# Minibinder variants against a DjlA domain protein

The target was the co-chaperone DjlA N-terminal domain-containing protein from Flavobacteriaceae.

Target sequence: MQGVQKLYQNLGKLFYAVAASDKVVREEEKKTLKNIVKEDWVSVDDFKDEYGTDAAYLIETIFDWLDENQPSAFSAFEDFKDFKKDHEEFFTPGINKLIWKTSDQIASSFSGKNKSELIMLSQLKAIL

Starting binder sequence: GIPEIKKRIIRAFRGLVRAVQRGGDAPEAVDRVEDVVDELERAADSEDLRESARVLKKILKAIRKAGEEEKEERMEDLAFQGLAEVKRLQQ

Predicted starting complex, target first:
């Protein structure tokens, strides 16, 4: 079992934090994430778990889990930050670019970026 | 119908994740998921759905084994893997 599964779980936390930064996850943000996971993240490594499922679906799975349980965006972001600090080896330039692209697209998916999303994106840029 | 069965599997797996995280009755939660997965397998109208049911049953078996070995983090990871497979099916 690979640390890549943990990477995808923590990406779900990050993308939830971006979407929930103004305390409401909107349907446009959920749809945007679902499309990006299918189009961008599933194809990155064609990585499958030990049961044959594309592990990138963990991103959406964790996102939806958090959206159901409604933790603060701050706590979810801090979890991602702690994971990145402990596992820098996963955060190659290519992965960082895709993380930024995904986060930016989520933040832009509902009538443009608001103040809370701009603050969250600024914090993300500081650690990527 | 099959869409409703998928929703019930998701709810049952969420219950399993909660039981693992909060020290609840994980074996009972696994049994509840397995019952709905059996229902999916019987209702399946495609080989993809039947294959997914078989995959979910393997995951449930692995969760039981991890529980016997008191590996709670592994149980949680496996439960999320099961949910990820159901998400793939919702394509």
């Amino acid at each position: 079992m690979q640390g890549v599964q943990k990477l995808y779980q923590n990406l779900g936390k990050l993308f939830y934090a971006v979407a929930a930064s103004d305390k409401v996850v909107r349907e446009e943000e959920k749809k945007t994430l679902k499309n990006i996971v299918k189009e961008d993240w599933v194809s990155v490594d064609d990585f499958k778990d030990e049961y044959g499922t594309d592990a990138a679906y963990l991103i959406e799975t964790i996102f939806d889990w958090l959206d159901e349980n409604q933790p603060s965006a701050f706590s979810a972001f801090e979890d991602f930050k702690d994971f990145k600090k402990d596992h820098e080896e996963f955060f190659t330039p290519g992965i960082n670019k895709l993380i930024w692209k995904t986060s930016d697209q989520i933040a832009s998916s509902f009538s443009g970026k608001n103040k809370s999303e701009l603050i969250m994106l600024s914090q993300l840029k500081a650690i990527l | 119908g099959i869409p409703e069965i998928k929703k019930r599997i998701i709810r049952a797996f969420r219950g399993l994740v909660r039981a693992v995280q909060r020290g609840g009755d994980a074996p009972e939660a696994v049994d509840r998921v397995e019952d709905v997965v059996d229902e999916l397998e019987r209702a399946a109208d495609s080989e993809d759905l039947r294959e997914s049911a078989r995959v979910l049953k393997k995951i449930l078996k692995a969760i039981r084994k991890a529980g016997e070995e008191e590996k709670e983090e592994r149980m949680e990871d496996l439960a999320f893997q099961g949910l990820a497979e159901v998400k793939r099916l919702q394509q």

All structures and binding effects described here were predicted by computation, not measured.

## Candidate 1: D77Y

D77Y left predicted binding essentially unchanged. On binder helix 4, Asp77 had formed a salt bridge with target Lys6. Tyrosine instead lay against target Lys6 and Gln9 and made hydrogen bonds to Gln9 and Asn10, perhaps compensating for the lost charge pair. The starting binder remained the parent sequence.

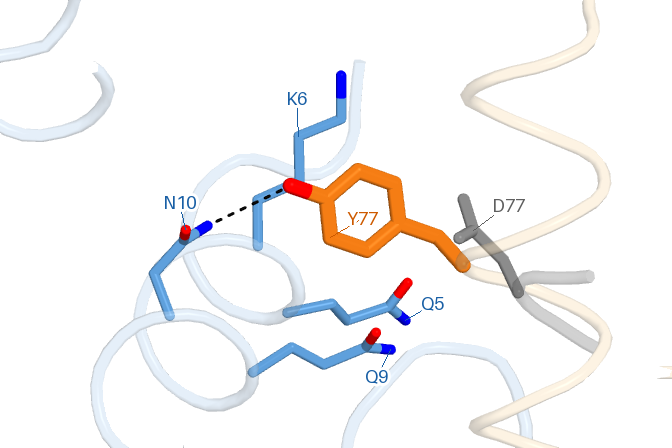
D77Y, with the old side chain gray, the new one orange, and target Gln5, Lys6, Gln9 and Asn10 blue. Dashes in these pictures mark polar contacts in a single prediction; the discussion ignores those that don't recur across predictions.

## Candidate 2: E85R

E85R improved predicted binding and entered the parent sequence. Glu85, on binder helix 4, had simply rested against target Thr53, whereas arginine hydrogen-bonded to Thr53 and the backbone of Tyr51. This target loop also carries Asp49 and Glu50, so a long, positive hydrogen-bond donor plausibly suited it better than another acid.

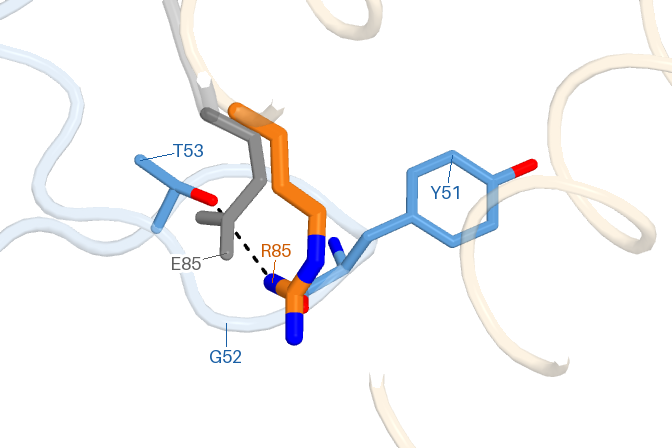
E85R beside target Tyr51, Gly52 and Thr53.

## Candidate 3: V17F

The V17F mutant was predicted to bind worse and was set aside. Both side chains reached from binder helix 1 to target Trp65, but with phenylalanine present, binder Arg14 lost its contact with that tryptophan. The larger ring may have crowded a shared surface.

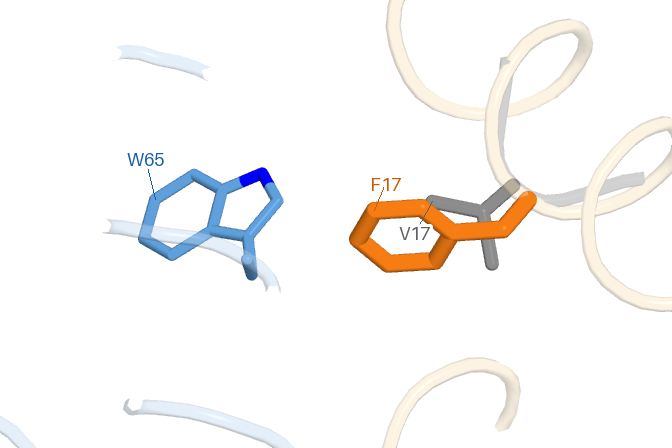
V17F near target Trp65, with the old binder overlaid on the new pose.

## Candidate 4: F80L+R88I

F80L+R88I reduced predicted binding and was not kept. On binder helix 4, Phe80 had spanned target Ile62 and Trp65, while leucine reached only Ile62. Binder Ile88 still touched target Tyr57 but lacked arginine's hydrogen bond to it. Either loss could have mattered.

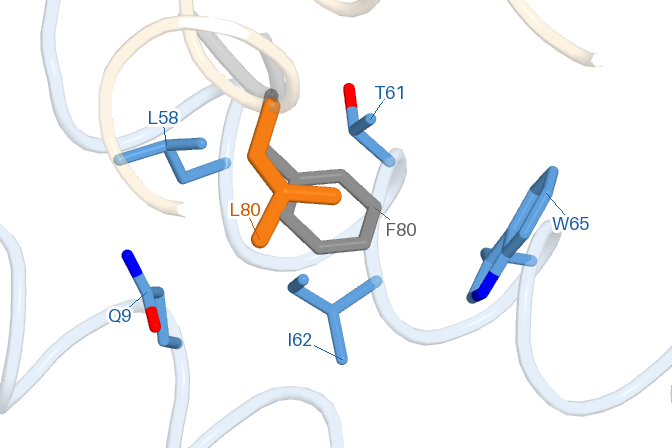
F80L among target Thr61, Ile62 and Trp65.

## Candidate 5: F80L+Q81R

F80L+Q81R gave a far poorer predicted binder and was dropped. Binder Leu80 again missed target Trp65. Next to it, Arg81 replaced glutamine's hydrogen bonds to target Gln5 and Glu50 with salt bridges to Asp49 and Glu50, while binder Asp77 lost its bonds to target Gln5 and Lys6. The new charge pairs apparently could not offset the combined disruption.

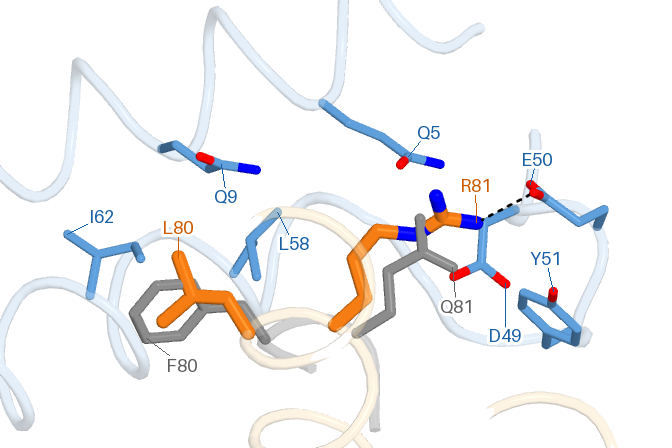
F80L+Q81R with target Gln5, Asp49, Glu50 and Ile62.

## Candidate 6: D77E

With D77E, predicted binding stayed about level, so the parent sequence kept aspartate. The longer acid contacted target Lys6 and Gln9 but no longer formed the Lys6 salt bridge. Gains nearby, including a hydrogen bond from binder Gln81 to target Asp49, may have balanced the losses.

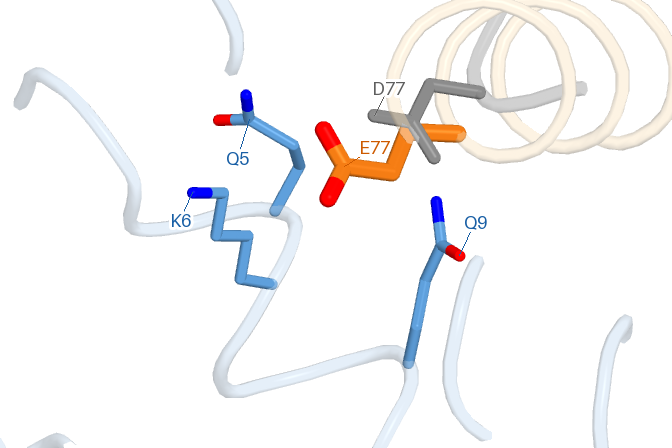
D77E facing target Gln5, Lys6 and Gln9.

## Candidate 7: Q21R+F80W

Q21R+F80W was expected to enhance affinity, and both mutations were carried forward. Binder Trp80 covered target Ile62 and Trp65, as phenylalanine had, with a broader ring. On binder helix 1, Arg21 only grazed target Trp65, giving up glutamine's packing and hydrogen bond. Greater aromatic surface is a plausible explanation, although neither mutation was tested alone.

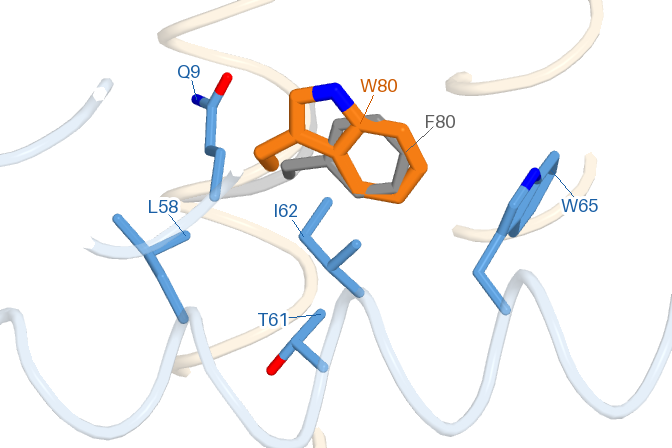
F80W beside target Leu58, Ile62 and Trp65.

## Candidate 8: R74Y

Predicted binding was reduced by R74Y, which was discarded. Arg74, on binder helix 4, had formed a salt bridge with target Glu50, whereas tyrosine merely brushed target Gln2 and Glu50. Binder Gln81 also lost contacts with target Asp49 and Glu50, though these changes need not account for the decline.

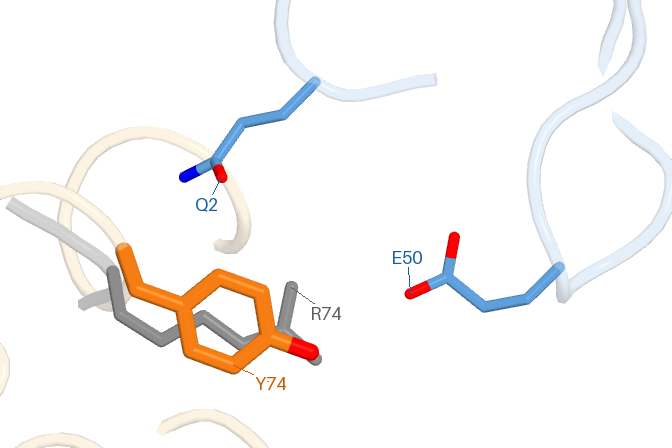
R74Y near target Gln2 and Glu50.

## Candidate 9: R18Y+R88A

R18Y+R88A was predicted to bind worse, and both arginines stayed. Tyr18, on binder helix 1, maintained contact with target Trp65 and added a hydrogen bond to Asn69. Binder Ala88 touched target Tyr57 but could not hydrogen-bond to it. The parallel with R88I suggested a role for that bond without isolating it.

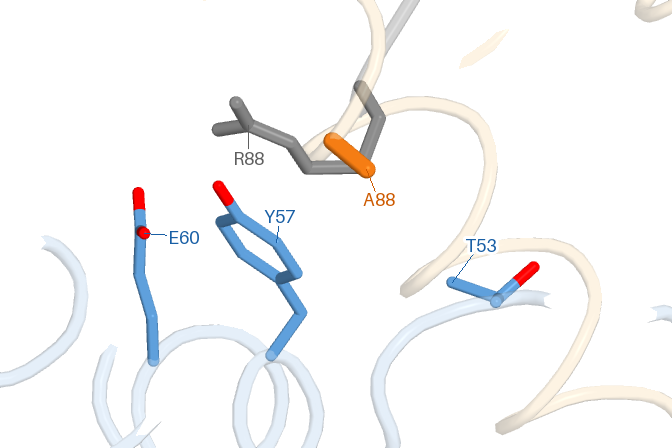
R88A with target Thr53, Tyr57 and Glu60.

## Candidate 10: Q81F

Q81F sharply reduced predicted binding and was rejected. Binder Gln81 had hydrogen-bonded to target Gln5 and Glu50. Phenylalanine instead pressed against target Gln5, Asp49, Thr53, Ala55 and Leu58, and the binder shifted position. A bulky nonpolar ring probably fitted this partly polar site badly, despite touching more of it.

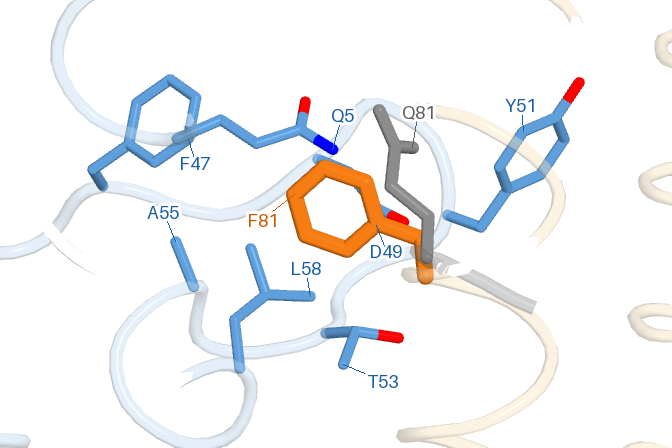
Q81F among target Gln5, Asp49, Thr53, Ala55 and Leu58.

## Candidate 11: R85H

R85H made a poorer predicted binder, so the parent sequence retained Arg85. Histidine preserved the hydrogen bond to target Thr53 but not the one to the Tyr51 backbone. Arginine's greater reach and steadier positive charge may both have helped beside this acidic loop.

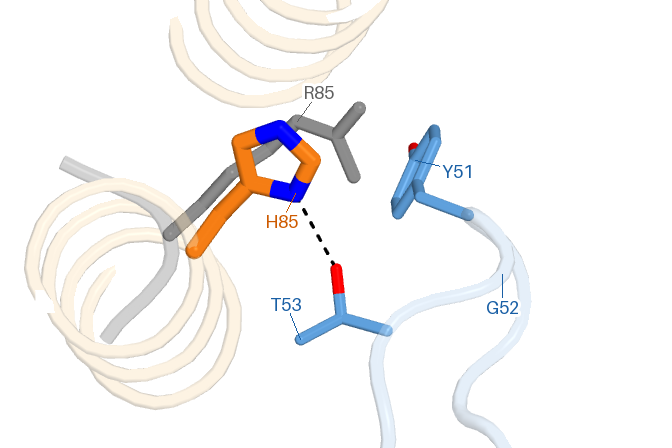
R85H alongside target Tyr51, Gly52 and Thr53.

## Candidate 12: D77W+R85M

D77W+R85M was predicted to bind far worse and was abandoned. It removed the binder side chains that had made polar links to target Lys6 and Gln9 and to the target loop at Tyr51 and Thr53. No reliable bound arrangement emerged, so the new contacts and each mutation's share remained unknown.

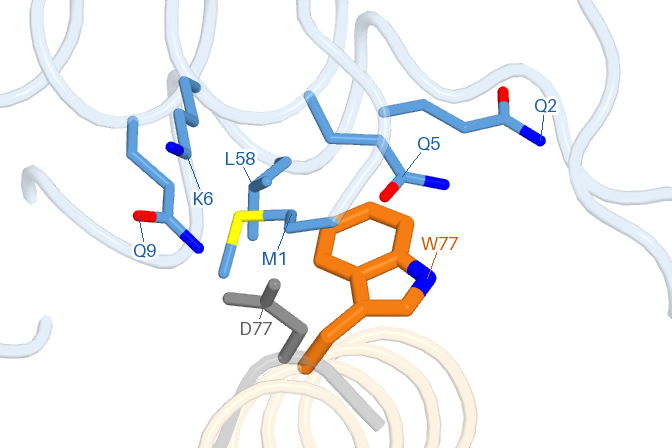
D77W with target Gln5, Lys6 and Gln9.

## Candidate 13: K58R

K58R had little effect on predicted binding and was not adopted. Lys58, on binder helix 3, had only skimmed target Tyr51, whereas arginine settled against it. Flat guanidinium groups often pair well with aromatic rings, but here the fuller contact brought no clear advantage.

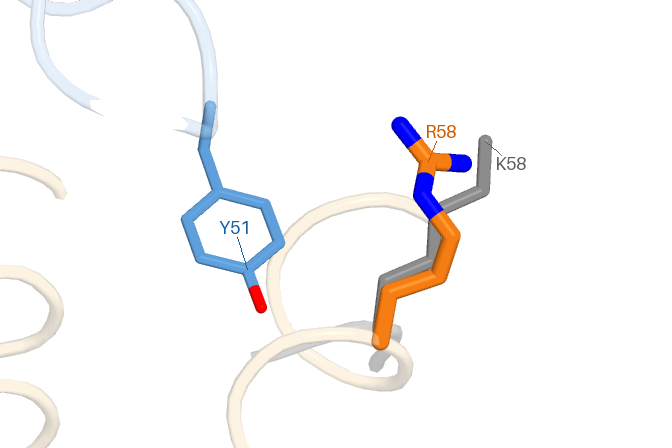
K58R next to target Tyr51.

## Candidate 14: R74H

Predicted binding was about the same with R74H, and the binder kept Arg74. Histidine lost the salt bridge to target Glu50 and scarcely reached Gln2, while binder Gln81 lost contacts with target Asp49 and Glu50. R74Y had caused the same losses, so the contacts did not explain their different outcomes.

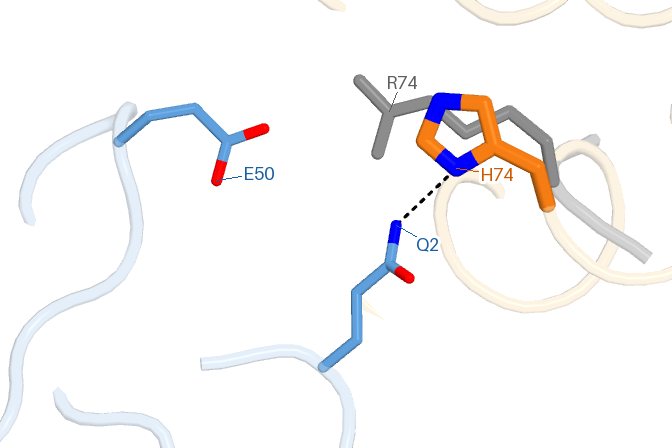
R74H near target Gln2 and Glu50.

## Candidate 15: R14Y

R14Y greatly improved predicted binding and joined the parent sequence. On binder helix 1, Arg14 had contacted target Trp65 and formed a salt bridge with Glu68. Tyrosine lay against both, while binder Arg11 took over the bridge. The likely benefit was aromatic packing gained without sacrificing the charge pair.

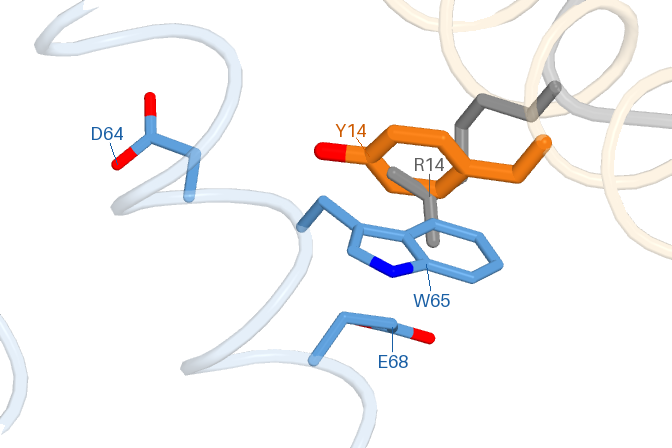
R14Y beside target Asp64, Trp65 and Glu68.

## Candidate 16: R74H+A84S

R74H+A84S left predicted affinity roughly unchanged and was not retained. Binder His74 made no lasting target contact. Further along helix 4, Ser84 exchanged alanine's packing against target Tyr57 and Leu58 for a hydrogen bond to Thr61. A small polar side chain thus seemed acceptable there, at least in this pairing.

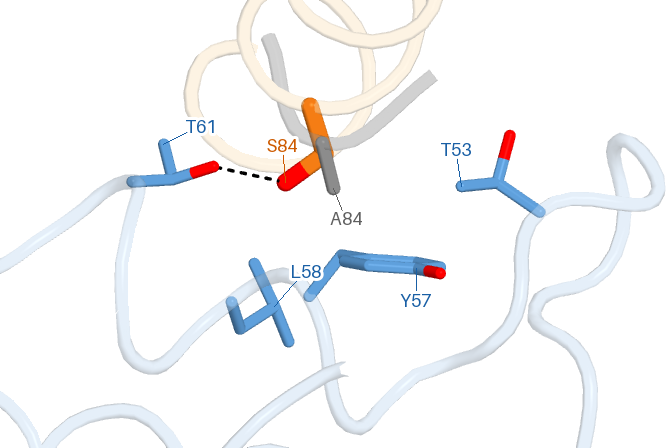
A84S among target Tyr57, Leu58 and Thr61.

## Candidate 17: L83I

The L83I mutant was predicted to bind about as well as the parent sequence, which stood. Both isomers reached from binder helix 4 to target Thr61, suggesting that this contact was insensitive to where the side chain branched.

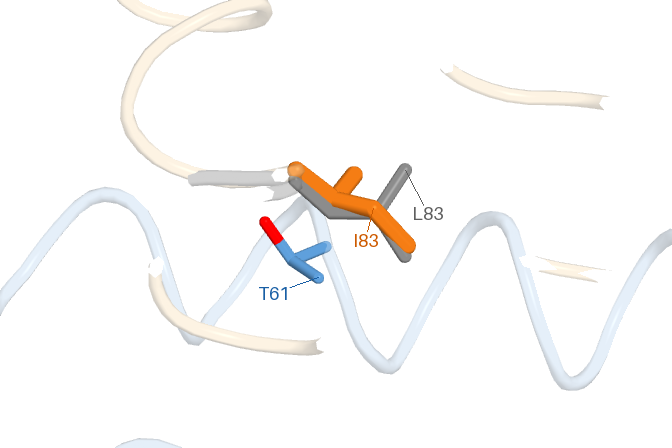
L83I facing target Thr61.

## Candidate 18: R21Q+Q81I

R21Q+Q81I was expected to reduce affinity and was set aside. Binder residue 21 remained at the fringe of target Trp65. Binder Ile81 touched target Gln5, Asp49 and Tyr51 but could not make glutamine's hydrogen bonds to Gln5 and Glu50. By analogy with Q81F, this was the likelier cause, though the pair could not prove it.

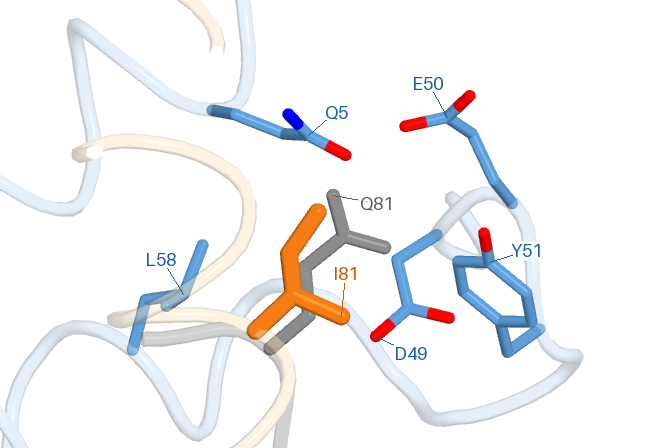
Q81I with target Gln5, Asp49, Glu50 and Tyr51.

## Candidate 19: I59W

I59W produced a much poorer predicted binder and was rejected. On binder helix 3, tryptophan contacted target Tyr51 as isoleucine had, but binder Leu78 lost its hold on that ring. Binder Arg11 and Tyr14 also parted from target Glu68, suggesting that the extra bulk disturbed the wider interface.

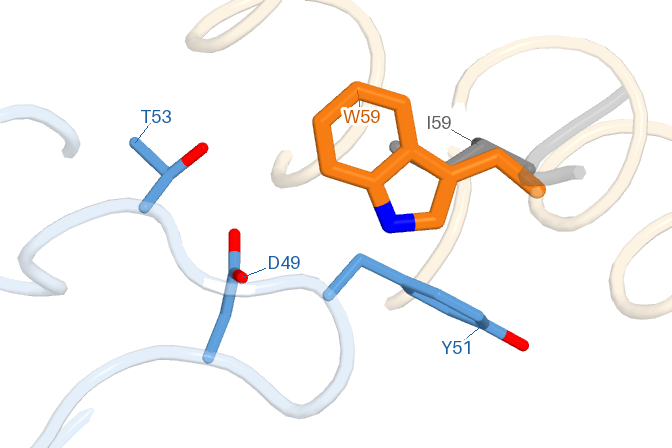
I59W near target Asp49, Tyr51 and Thr53.

## Final design: R14Y+Q21R+F80W+E85R

The best design was candidate 15, which carried R14Y+Q21R+F80W+E85R and was predicted to bind far better than the start, with a confidently modelled interface.

Final binder sequence: GIPEIKKRIIRAFYGLVRAVRRGGDAPEAVDRVEDVVDELERAADSEDLRESARVLKKILKAIRKAGEEEKEERMEDLAWQGLARVKRLQQ

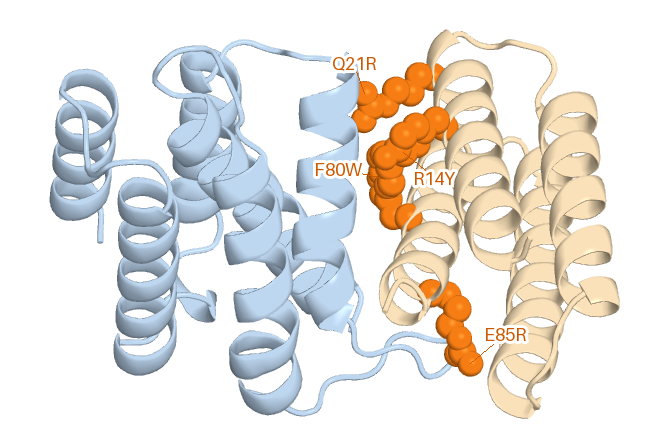
The final complex, with the target pale blue, the binder pale orange and side chains that differ from the start as orange spheres.

## What this target wants from a binder

Around target Trp65, the predictions favored aromatic side chains at binder positions 14 and 80, a compact Val17, and Arg11 paired with target Glu68. At the target's acidic loop, they favored hydrogen bonding: binder Gln81 linked target Gln5 and Glu50, while binder Arg85 reached target Thr53 and the Tyr51 backbone. Aliphatic binder residues, including Ile59 and Leu78, met target Tyr51.

Binder Lys87 paired with target Asp64 but was never varied, and binder Arg88 seemed worth keeping beside target Tyr57, judging only from double mutants. Binder positions 58, 77, 83 and 84 tolerated some substitution, and position 74 accepted histidine but not tyrosine.

The predictions argued against bulky rings at binder positions 17 and 59, against replacing Gln81 or shortening Arg85, and, less certainly, against leucine at position 80. Extra contacts alone did not ensure better predicted binding.